# Side-chain changes in a minibinder against ribonuclease Y

The target was bacterial ribonuclease Y: MSAQTEAILQKVKELAVLPQVVHQVLELTNNPNANARDLERVISIDQGMSARVLNTVNSAYYGLPRKIASIKDAVVLLGFKTIRNLAMTASMFDLFVGKTDRQNLRRGKWWRHAIDTGLCARLIASQVDGVSPDEAYTAGLLHDIGKPLLDRYGGAPYEQVEEWVHQGISELEAEREVFGCDHTEVGREVGLHWGFPEKLVEAIGEHHAEEQGAWQDARLVAVVILANRLAHILRQSNVPDDWWFYLPGWLLETLHLTPQQLHSLYLGCEAEIHSSPIATLGR

The starting minibinder, 88 residues long, was: MSKEIVKRFVRNYANEYEFYVEFFSLLRKDFEKKGEETGDKEKAMEEWAEIKEKFNDANAKDRKDYLVEIFEEYEALQEDVKEYLESQ

Backbone model:
């Protein structure tokens, strides 16, 4: 590891403070005995987050018979896991976008991609043995966390990365040229510093892997890689029916997904990205 | 955009999934046109399938080199890829 890389990673770890509410929501994800009262307590720490979660629950998407005013009622009607995922998403918004620059187009695009990837990862995991959809949602949501951290604390404007990319340099290489490290390195190191579970840190750090590695949870990594790719191609207007054919063989072998499942996932992810109210959290 | 910049994108994005899906979609259309012009659609599509299979079987390192080779071999593809990248 170069001296430049060590210096930037240390700087980011010192400056990037994990909000208490994010830590508390992650603890709920790791607690199989967590209940509606625990979730209500965590969400109530942040008055703005409570409002954002309730506004999302009351959207037409969920079709509730009347508007509700409490997290407890939201859990009864929609389920603990649904409300926990909304709280996780709401707690991450300020980490991606920041309070003072909420109209930043770049950070807004990163936020939308994080949500889209989380939604896709959840759907993919529901068809992959041994991968929790909730853990996949979290990993997909956080996979690019290193980008807003580099933009905020990296010591140079992220626009310089974009200038290199416009010259045909890959984003990872451009980030290394500008900052001395890429967003996967930042995400891994900060995730370790914040005490994230090893499999979550691994999914964040390895989501650009070109070959299968010796990973603790290879299926979770593979889910996040596929989710990221699906979130990107769903923006294209001319996706061929056999898009999945171009996925690397090791990825398909790890996931054990059939072409029929991949087609169904494409359609399901498209529907989720366009219809889910979760993308409005924090706006 | 110059041809050298386009070639740099091709090499650097060889493992970017959205790029190579579009790359091969464009190449397929060029082979479909070749089949119409030569009158031998079966042969053209067999050539397409061989390229597609070789790419799919290659490891990540060889894929970068192979996409550049395909890009340089097929002149119609060069213009199509340039137009695609400029539309982004």
């Amino acid at each position: 590891m170069s001296a430049q890389t060590e210096a930037i990673l240390q700087k980011v770890k010192e400056l990037a403070v994990l909000p208490q509410v994010v830590h508390q929501v992650l603890e709920l994800t790791n607690n199989p005995n967590a209940n509606a009262r625990d979730l209500e307590r965590v969400i109530s720490i942040d008055q703005g987050m409570s409002a954002r979660v309730l506004n999302t629950v009351n959207s037409a998407y969920y079709g509730l018979p009347r508007k509700i005013a409490s997290i407890k009622d939201a859990v009864v009607l929609l389920g603990f896991k649904t409300i926990r995922n909304l709280a996780m998403t709401a707690s991450m918004f300020d980490l991606f976008v920041g309070k003072t620059d909420r109209q930043n187009l770049r950070r807004g695009k990163w936020w939308r991609h994080a949500i889209d990837t989380g939604l896709c990862a959840r759907l993919i995991a529901s068809q992959v043995d041994g991968v929790s959809p909730d853990e996949a949602y979290t990993a997909g949501l956080l996979h690019d966390i290193g980008k807003p951290l580099l933009d905020r604390y990296g010591g140079a404007p992220y626009e310089q990365v974009e200038e290199w990319v416009h010259q045909g340099i890959s984003e990872l290489e451009a980030e290394r040229e500008v900052f001395g490290c890429d967003h996967t390195e930042v995400g891994r190191e900060v995730g370790l510093h914040w005490g994230f579970p090893e499999k979550l840190v691994e999914a964040i750090g390895e989501h650009h892997a070109e070959e299968q590695g010796a990973w603790q949870d290879a299926r979770l990594v593979a889910v996040v890689i596929l989710a990221n790719r699906l979130a990107h191609i769903l923006r294209q207007s001319n996706v061929p029916d056999d898009w999945w054919f171009y996925l690397p063989g090791w990825l398909l072998e790890t996931l054990h997904l059939t072409p029929q499942q991949l087609h169904s996932l494409y359609l399901g992810c498209e529907a989720e990205i366009h219809s889910s109210p979760i993308a409005t959290l924090g706006r | 955009m110059s041809k050298e910049i386009v070639k740099r994108f091709v090499r650097n994005y060889a493992n970017e999934y959205e790029f190579y899906v579009e790359f091969f979609s464009l190449l397929r259309k060029d082979f479909e046109k070749k089949g119409e012009e030569t009158g031998d659609k079966e042969k053209a599509m067999e050539e397409w399938a061989e390229i597609k299979e070789k790419f799919n079987d290659a490891n990540a390192k060889d894929r970068k080199d192979y996409l550049v080779e395909i890009f340089e071999e097929y002149e119609a593809l060069q213009e199509d890829v340039k137009e695609y990248l400029e539309s982004q």

All structures and binding effects described here were computed, and none was measured at the bench.

## The acidic residues and the hydrophobic patch

The first variant combined the binder mutations N15E and K52I, and the calculation rated it level with the starting design, which remained the baseline. N15, in a loop, had hydrogen-bonded to the target's E210, whereas glutamate set like charges side by side. On helix 3, I52 still lay against target F245 and Y246 but could not keep the lysine's salt bridge to D242. The binder's R28 paired with D242 instead, which may have cushioned the loss.

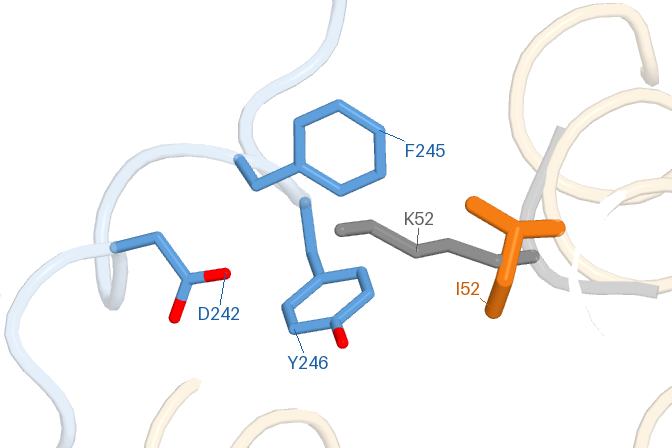
K52I beside target D242, F245 and Y246, with the old side chain in gray, the new one in orange and target residues in blue. These views use one predicted model apiece and draw its polar contacts as dashes; some don't hold up in repeat predictions, and the text doesn't count them.

E18N with N59E left predicted binding essentially unchanged and was not kept. On helix 2, E18 had rested on target H232 and made a backbone hydrogen bond to Q236; the shorter asparagine only grazed them. The binder's Y17 also lost its contacts with target W243 and Y246, while loop position 59 had no lasting partner in either form. The contacts did not explain why these losses cost so little.

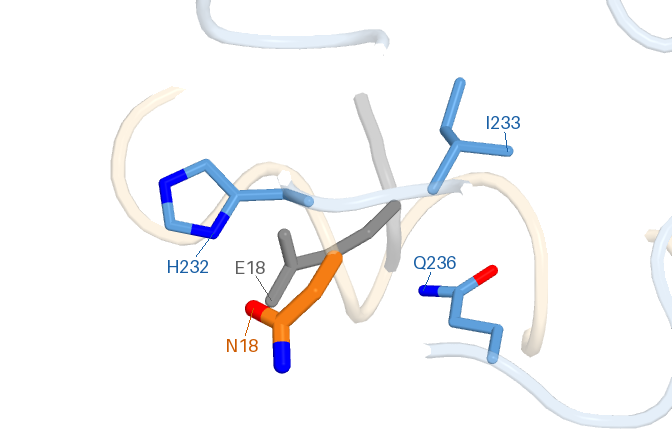
E18N with target H232, I233 and Q236.

The pair R8P and Y17R was strongly disfavored by the calculation. R8 had hydrogen-bonded to the backbone of target Q167, and Y17 had sat among target R229, I233, W243, Y246 and L247. The variant could not be placed reliably, so its contacts were unknown. Proline may have distorted helix 1, and arginine would have brought a charge into a largely hydrophobic patch beside another arginine. Either could account for the result.

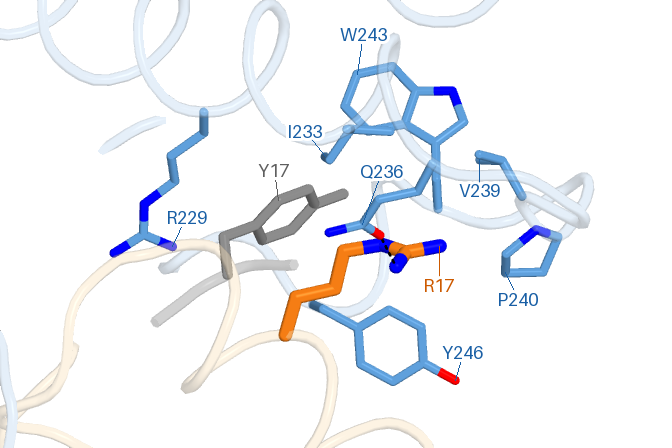
Y17R among target residues including R229, I233, W243 and Y246.

## The target's loop around G168

A variant carrying N12W and E18S was predicted to bind more weakly. On helix 1, N12 had lain against target G168 and hydrogen-bonded to its backbone. No dependable model of the new complex emerged, but an indole would plausibly fit poorly where a small amide had approached the main chain. Serine at binder position 18 may also have contributed by falling short of target H232.

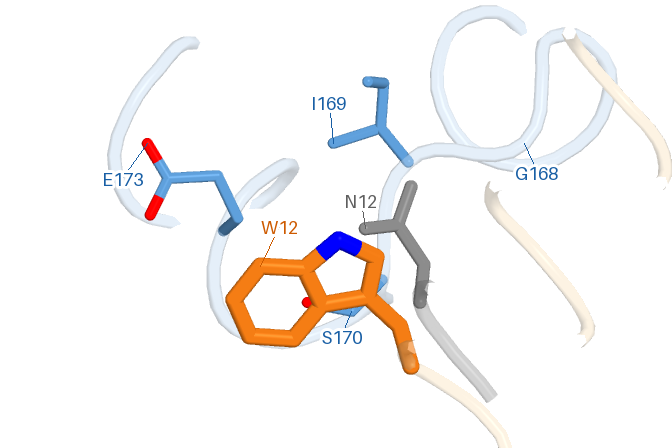
N12W next to target G168, I169, S170 and E173.

Together, R8H and E22N were neither favored nor disfavored, and the baseline stood. Histidine stayed against target G168 but gave up the arginine's hydrogen bond to the Q167 backbone. On helix 2, N22 hydrogen-bonded to target Q236, which E22 had only brushed, and the binder's E53 came against target F245. Either the gains offset the loss or the lost bond mattered little.

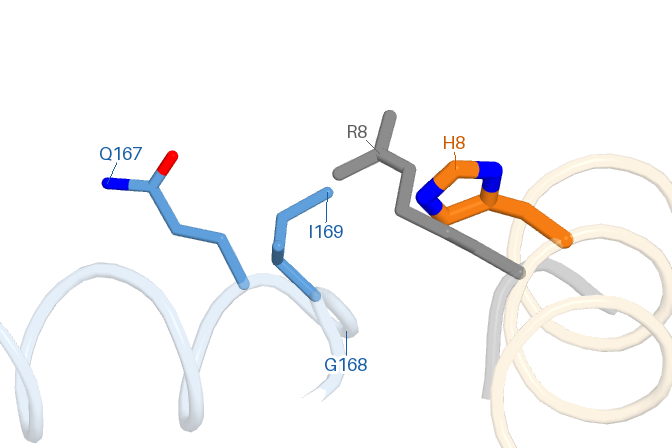
R8H alongside target Q167, G168 and I169.

## Around target Y246, D242 and E210

Y17L and K61E were predicted to stabilize the complex greatly, and both entered the baseline. Leucine kept the tyrosine's contacts with target R229, I233, W243, Y246 and L247, though not its hydrogen bond to the W243 backbone. Elsewhere, binder I5 reached target Q167, and binder R63 hydrogen-bonded to the backbone of target Y246. K61 had lacked a regular partner, and E61 lay near the like charge of target E210, hardly an obvious benefit. The smaller leucine may have let the binder settle closer, but neither mutation was tried alone.

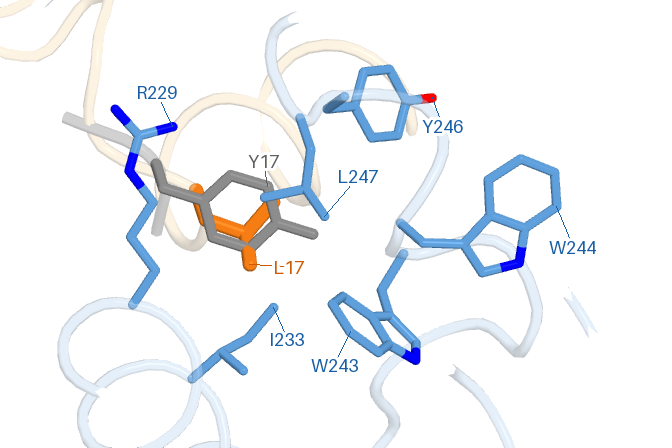
Y17L amid target R229, I233, W243, W244, Y246 and L247.

A60I made no appreciable difference to predicted stability and was not carried forward. This helix 4 position touched target E210 with either side chain, although the alanine's backbone hydrogen bond to target E211 disappeared. Extra hydrocarbon probably had little to gain against such an acidic surface.

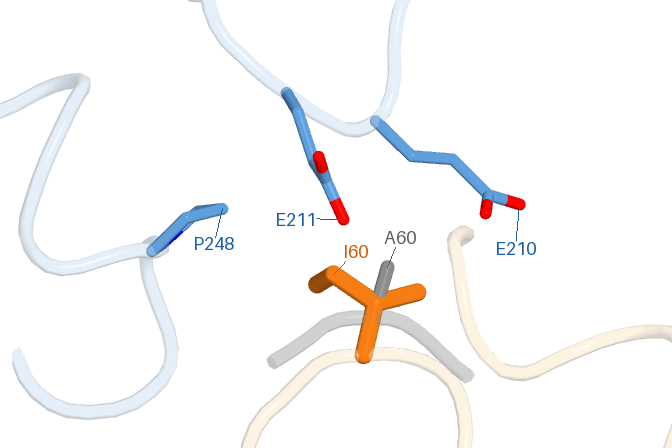
A60I near target E210, E211 and P248.

The calculation heavily disfavored V21Y combined with K52V. V21 had nestled among target I233, P240, W243 and Y246, and K52 had formed the salt bridge to target D242. The variant's position on the target was uncertain. Tyrosine may have been too large for the valine's niche, while valine at 52 removed the charge and was a poorer helix former; their effects could not be separated.

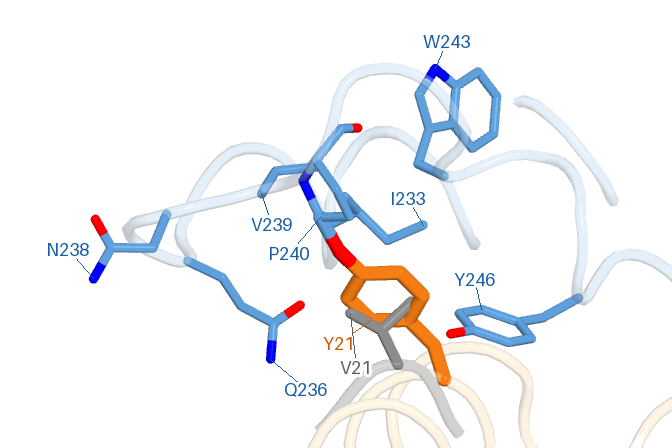
V21Y with surrounding target residues, including I233, P240, W243 and Y246.

On its own, K52D was predicted to destabilize the complex severely. Aspartate still contacted target F245 and Y246, and even hydrogen-bonded to Y246, but the salt bridge to D242 was gone. Since the earlier variant containing K52I had lost that bridge without penalty, the likelier cause was the arrival of a negative charge near the target's own carboxylate.

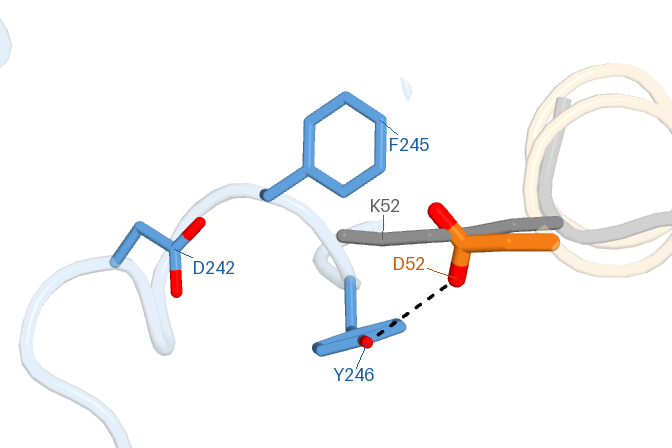
K52D beside target D242, F245 and Y246.

Much weaker binding was predicted for K64E with Y84N. K64, on helix 4, had formed a salt bridge with target E210, while Y84, on helix 5, had only skimmed target Q236. The calculation found no convincing arrangement for this variant. Repulsion between binder E64 and target E210 was a reasonable suspect, although removing the tyrosine ring may have mattered too.

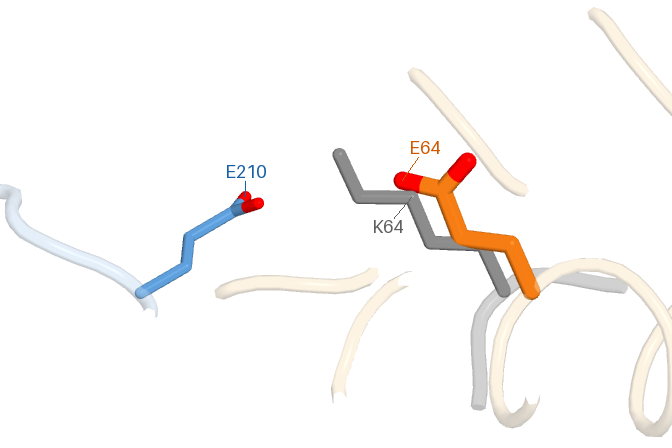
K64E and target E210, with the variant superimposed on the baseline's pose.

## The surface around target Q236

E18P together with E53Q was favored by the calculation, and this variant became the baseline. In the preceding baseline, E18 had leaned only on target Q236, whereas proline also met H232 and I233. Near the start of a helix, as here, proline is often tolerated, and its ring plausibly offered a compact nonpolar surface. Q53 made only glancing contact with target F245, so the contacts pointed toward the proline without isolating its effect.

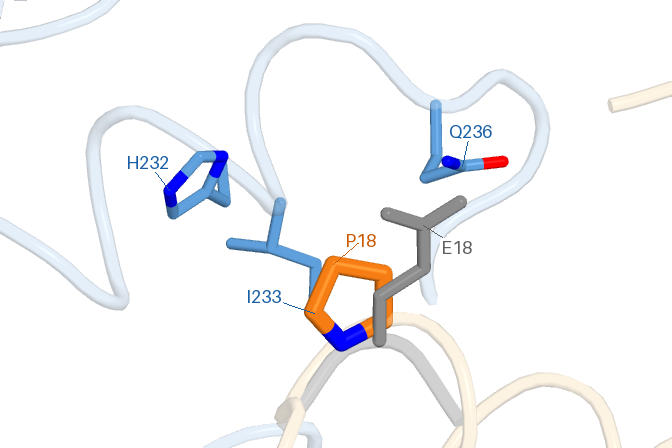
E18P against target H232, I233 and Q236.

The single mutation Y84L was predicted to destabilize the complex. Tyrosine had been at the fringe of target Q236, and leucine made no persistent contact. Binder P18 and E22 gained hydrogen bonds to Q236, but binder F55 and R63 both let go of target Y246. The effect therefore looked indirect, perhaps reflecting a role for the tyrosine in holding the binder's helices in register.

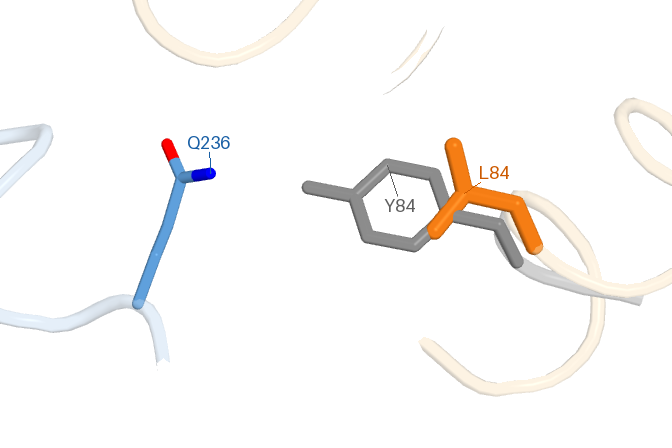
Y84L near target Q236.

## The binder's first helix

N12I was predicted to bind far more weakly than the baseline. Asparagine had fitted against target G168 and S170 while hydrogen-bonding to the G168 backbone. The isoleucine variant gave no trustworthy structure of the complex, but its branched, nonpolar side chain could not have made that bond and may have crowded the loop.

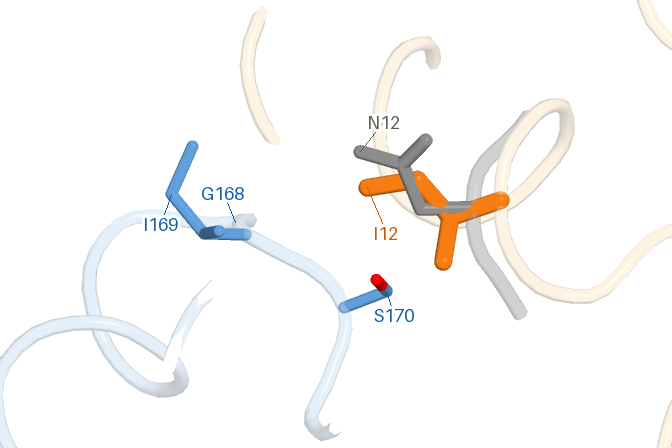
N12I facing target G168, I169 and S170.

Pairing I5N with N12S was also strongly disfavored. Serine preserved the hydrogen bond to the backbone of target G168 and the contact with S170, but no longer packed against G168 itself. N5 scarcely reached target Q167, on which isoleucine had rested. The hydrogen bond alone was apparently insufficient, and lost packing at either position could have been responsible.

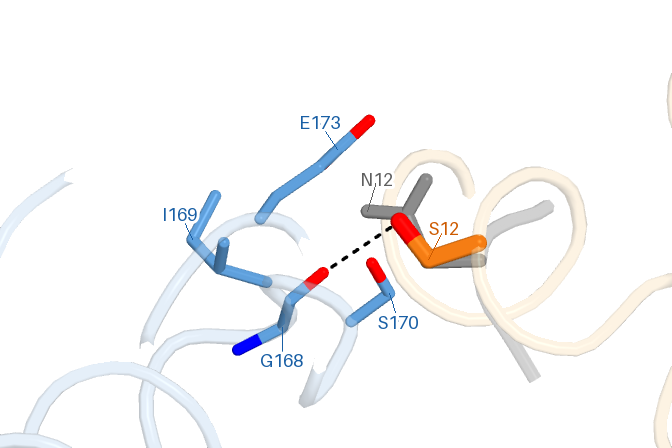
N12S with target G168, I169, S170 and E173.

## The target's aromatic cluster

Y20V was predicted to bind more tightly and was carried into the baseline. Both side chains at this helix 2 position contacted target Y246, and the only other change was that binder N15 moved off target E210. The contacts offered no clear explanation, though a smaller residue may have fitted more comfortably beside the target's ring.

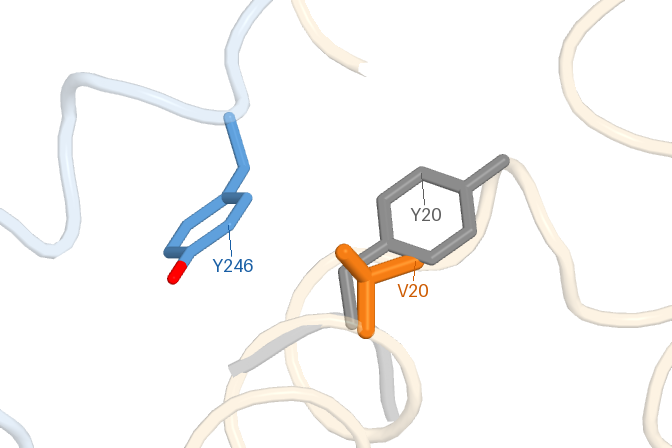
Y20V next to target Y246.

With R8M and N56W, computed stability stayed about the same, and neither was retained. Methionine lay along target G168 and I169 as arginine had, without the hydrogen bond to the Q167 backbone, again suggesting that this bond was dispensable. On helix 3, tryptophan kept the asparagine's contact with target F245 and extended to L252, with no net benefit for the pair.

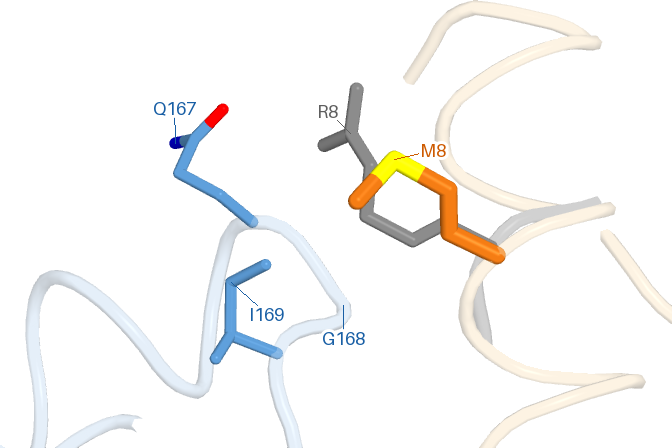
R8M alongside target Q167, G168 and I169.

The calculation disfavored L17I combined with K64Q. Isoleucine retained target R229, Y246 and L247 but lost I233 and W243, suggesting that branching nearer the backbone filled the patch less well. Glutamine gave up the salt bridge to target E210 and found no stable substitute. Either loss, or both, could have lowered the predicted affinity.

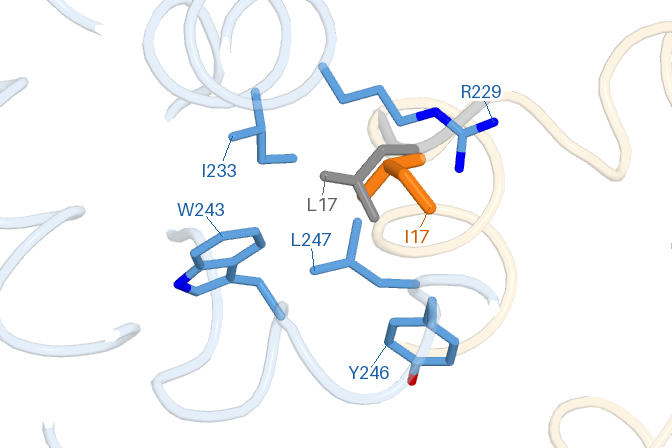
L17I among target R229, I233, W243, Y246 and L247.

## The interface as a whole

The best design carried Y17L, E18P, Y20V, E53Q and K61E. Its interface was modelled with confidence, and it was predicted to bind far more tightly than the start.

Its sequence was: MSKEIVKRFVRNYANELPFVVEFFSLLRKDFEKKGEETGDKEKAMEEWAEIKQKFNDANAEDRKDYLVEIFEEYEALQEDVKEYLESQ

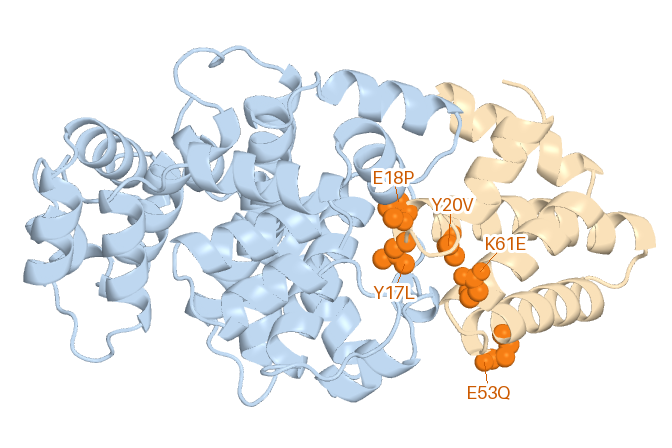
The final complex, with the target in pale blue, the binder in pale orange and side chains that differ from the start as orange spheres.

The predictions favored compact nonpolar side chains on binder helix 2, facing the target's patch around I233, W243 and Y246: leucine at 17, proline at 18, and valines at 20 and 21. Binder F24, F55 and R63 completed the surroundings of target Y246. On helix 1, asparagine was preferred at 12, against the backbone of target G168, with I5 resting on target Q167. Binder position 8 tolerated histidine or methionine in paired mutations. Lysines at binder positions 52 and 64 complemented target D242 and E210, and tyrosine was preferred to leucine at 84.

The clearest things to avoid, each disfavored on its own, were aspartate at binder position 52, isoleucine at 12 and leucine at 84. With less certainty, because they came in pairs, the predictions also argued against proline at 8, asparagine at 5, tryptophan or serine at 12, arginine or isoleucine at 17, a bulky ring at 21, and giving up the positive charge at 64.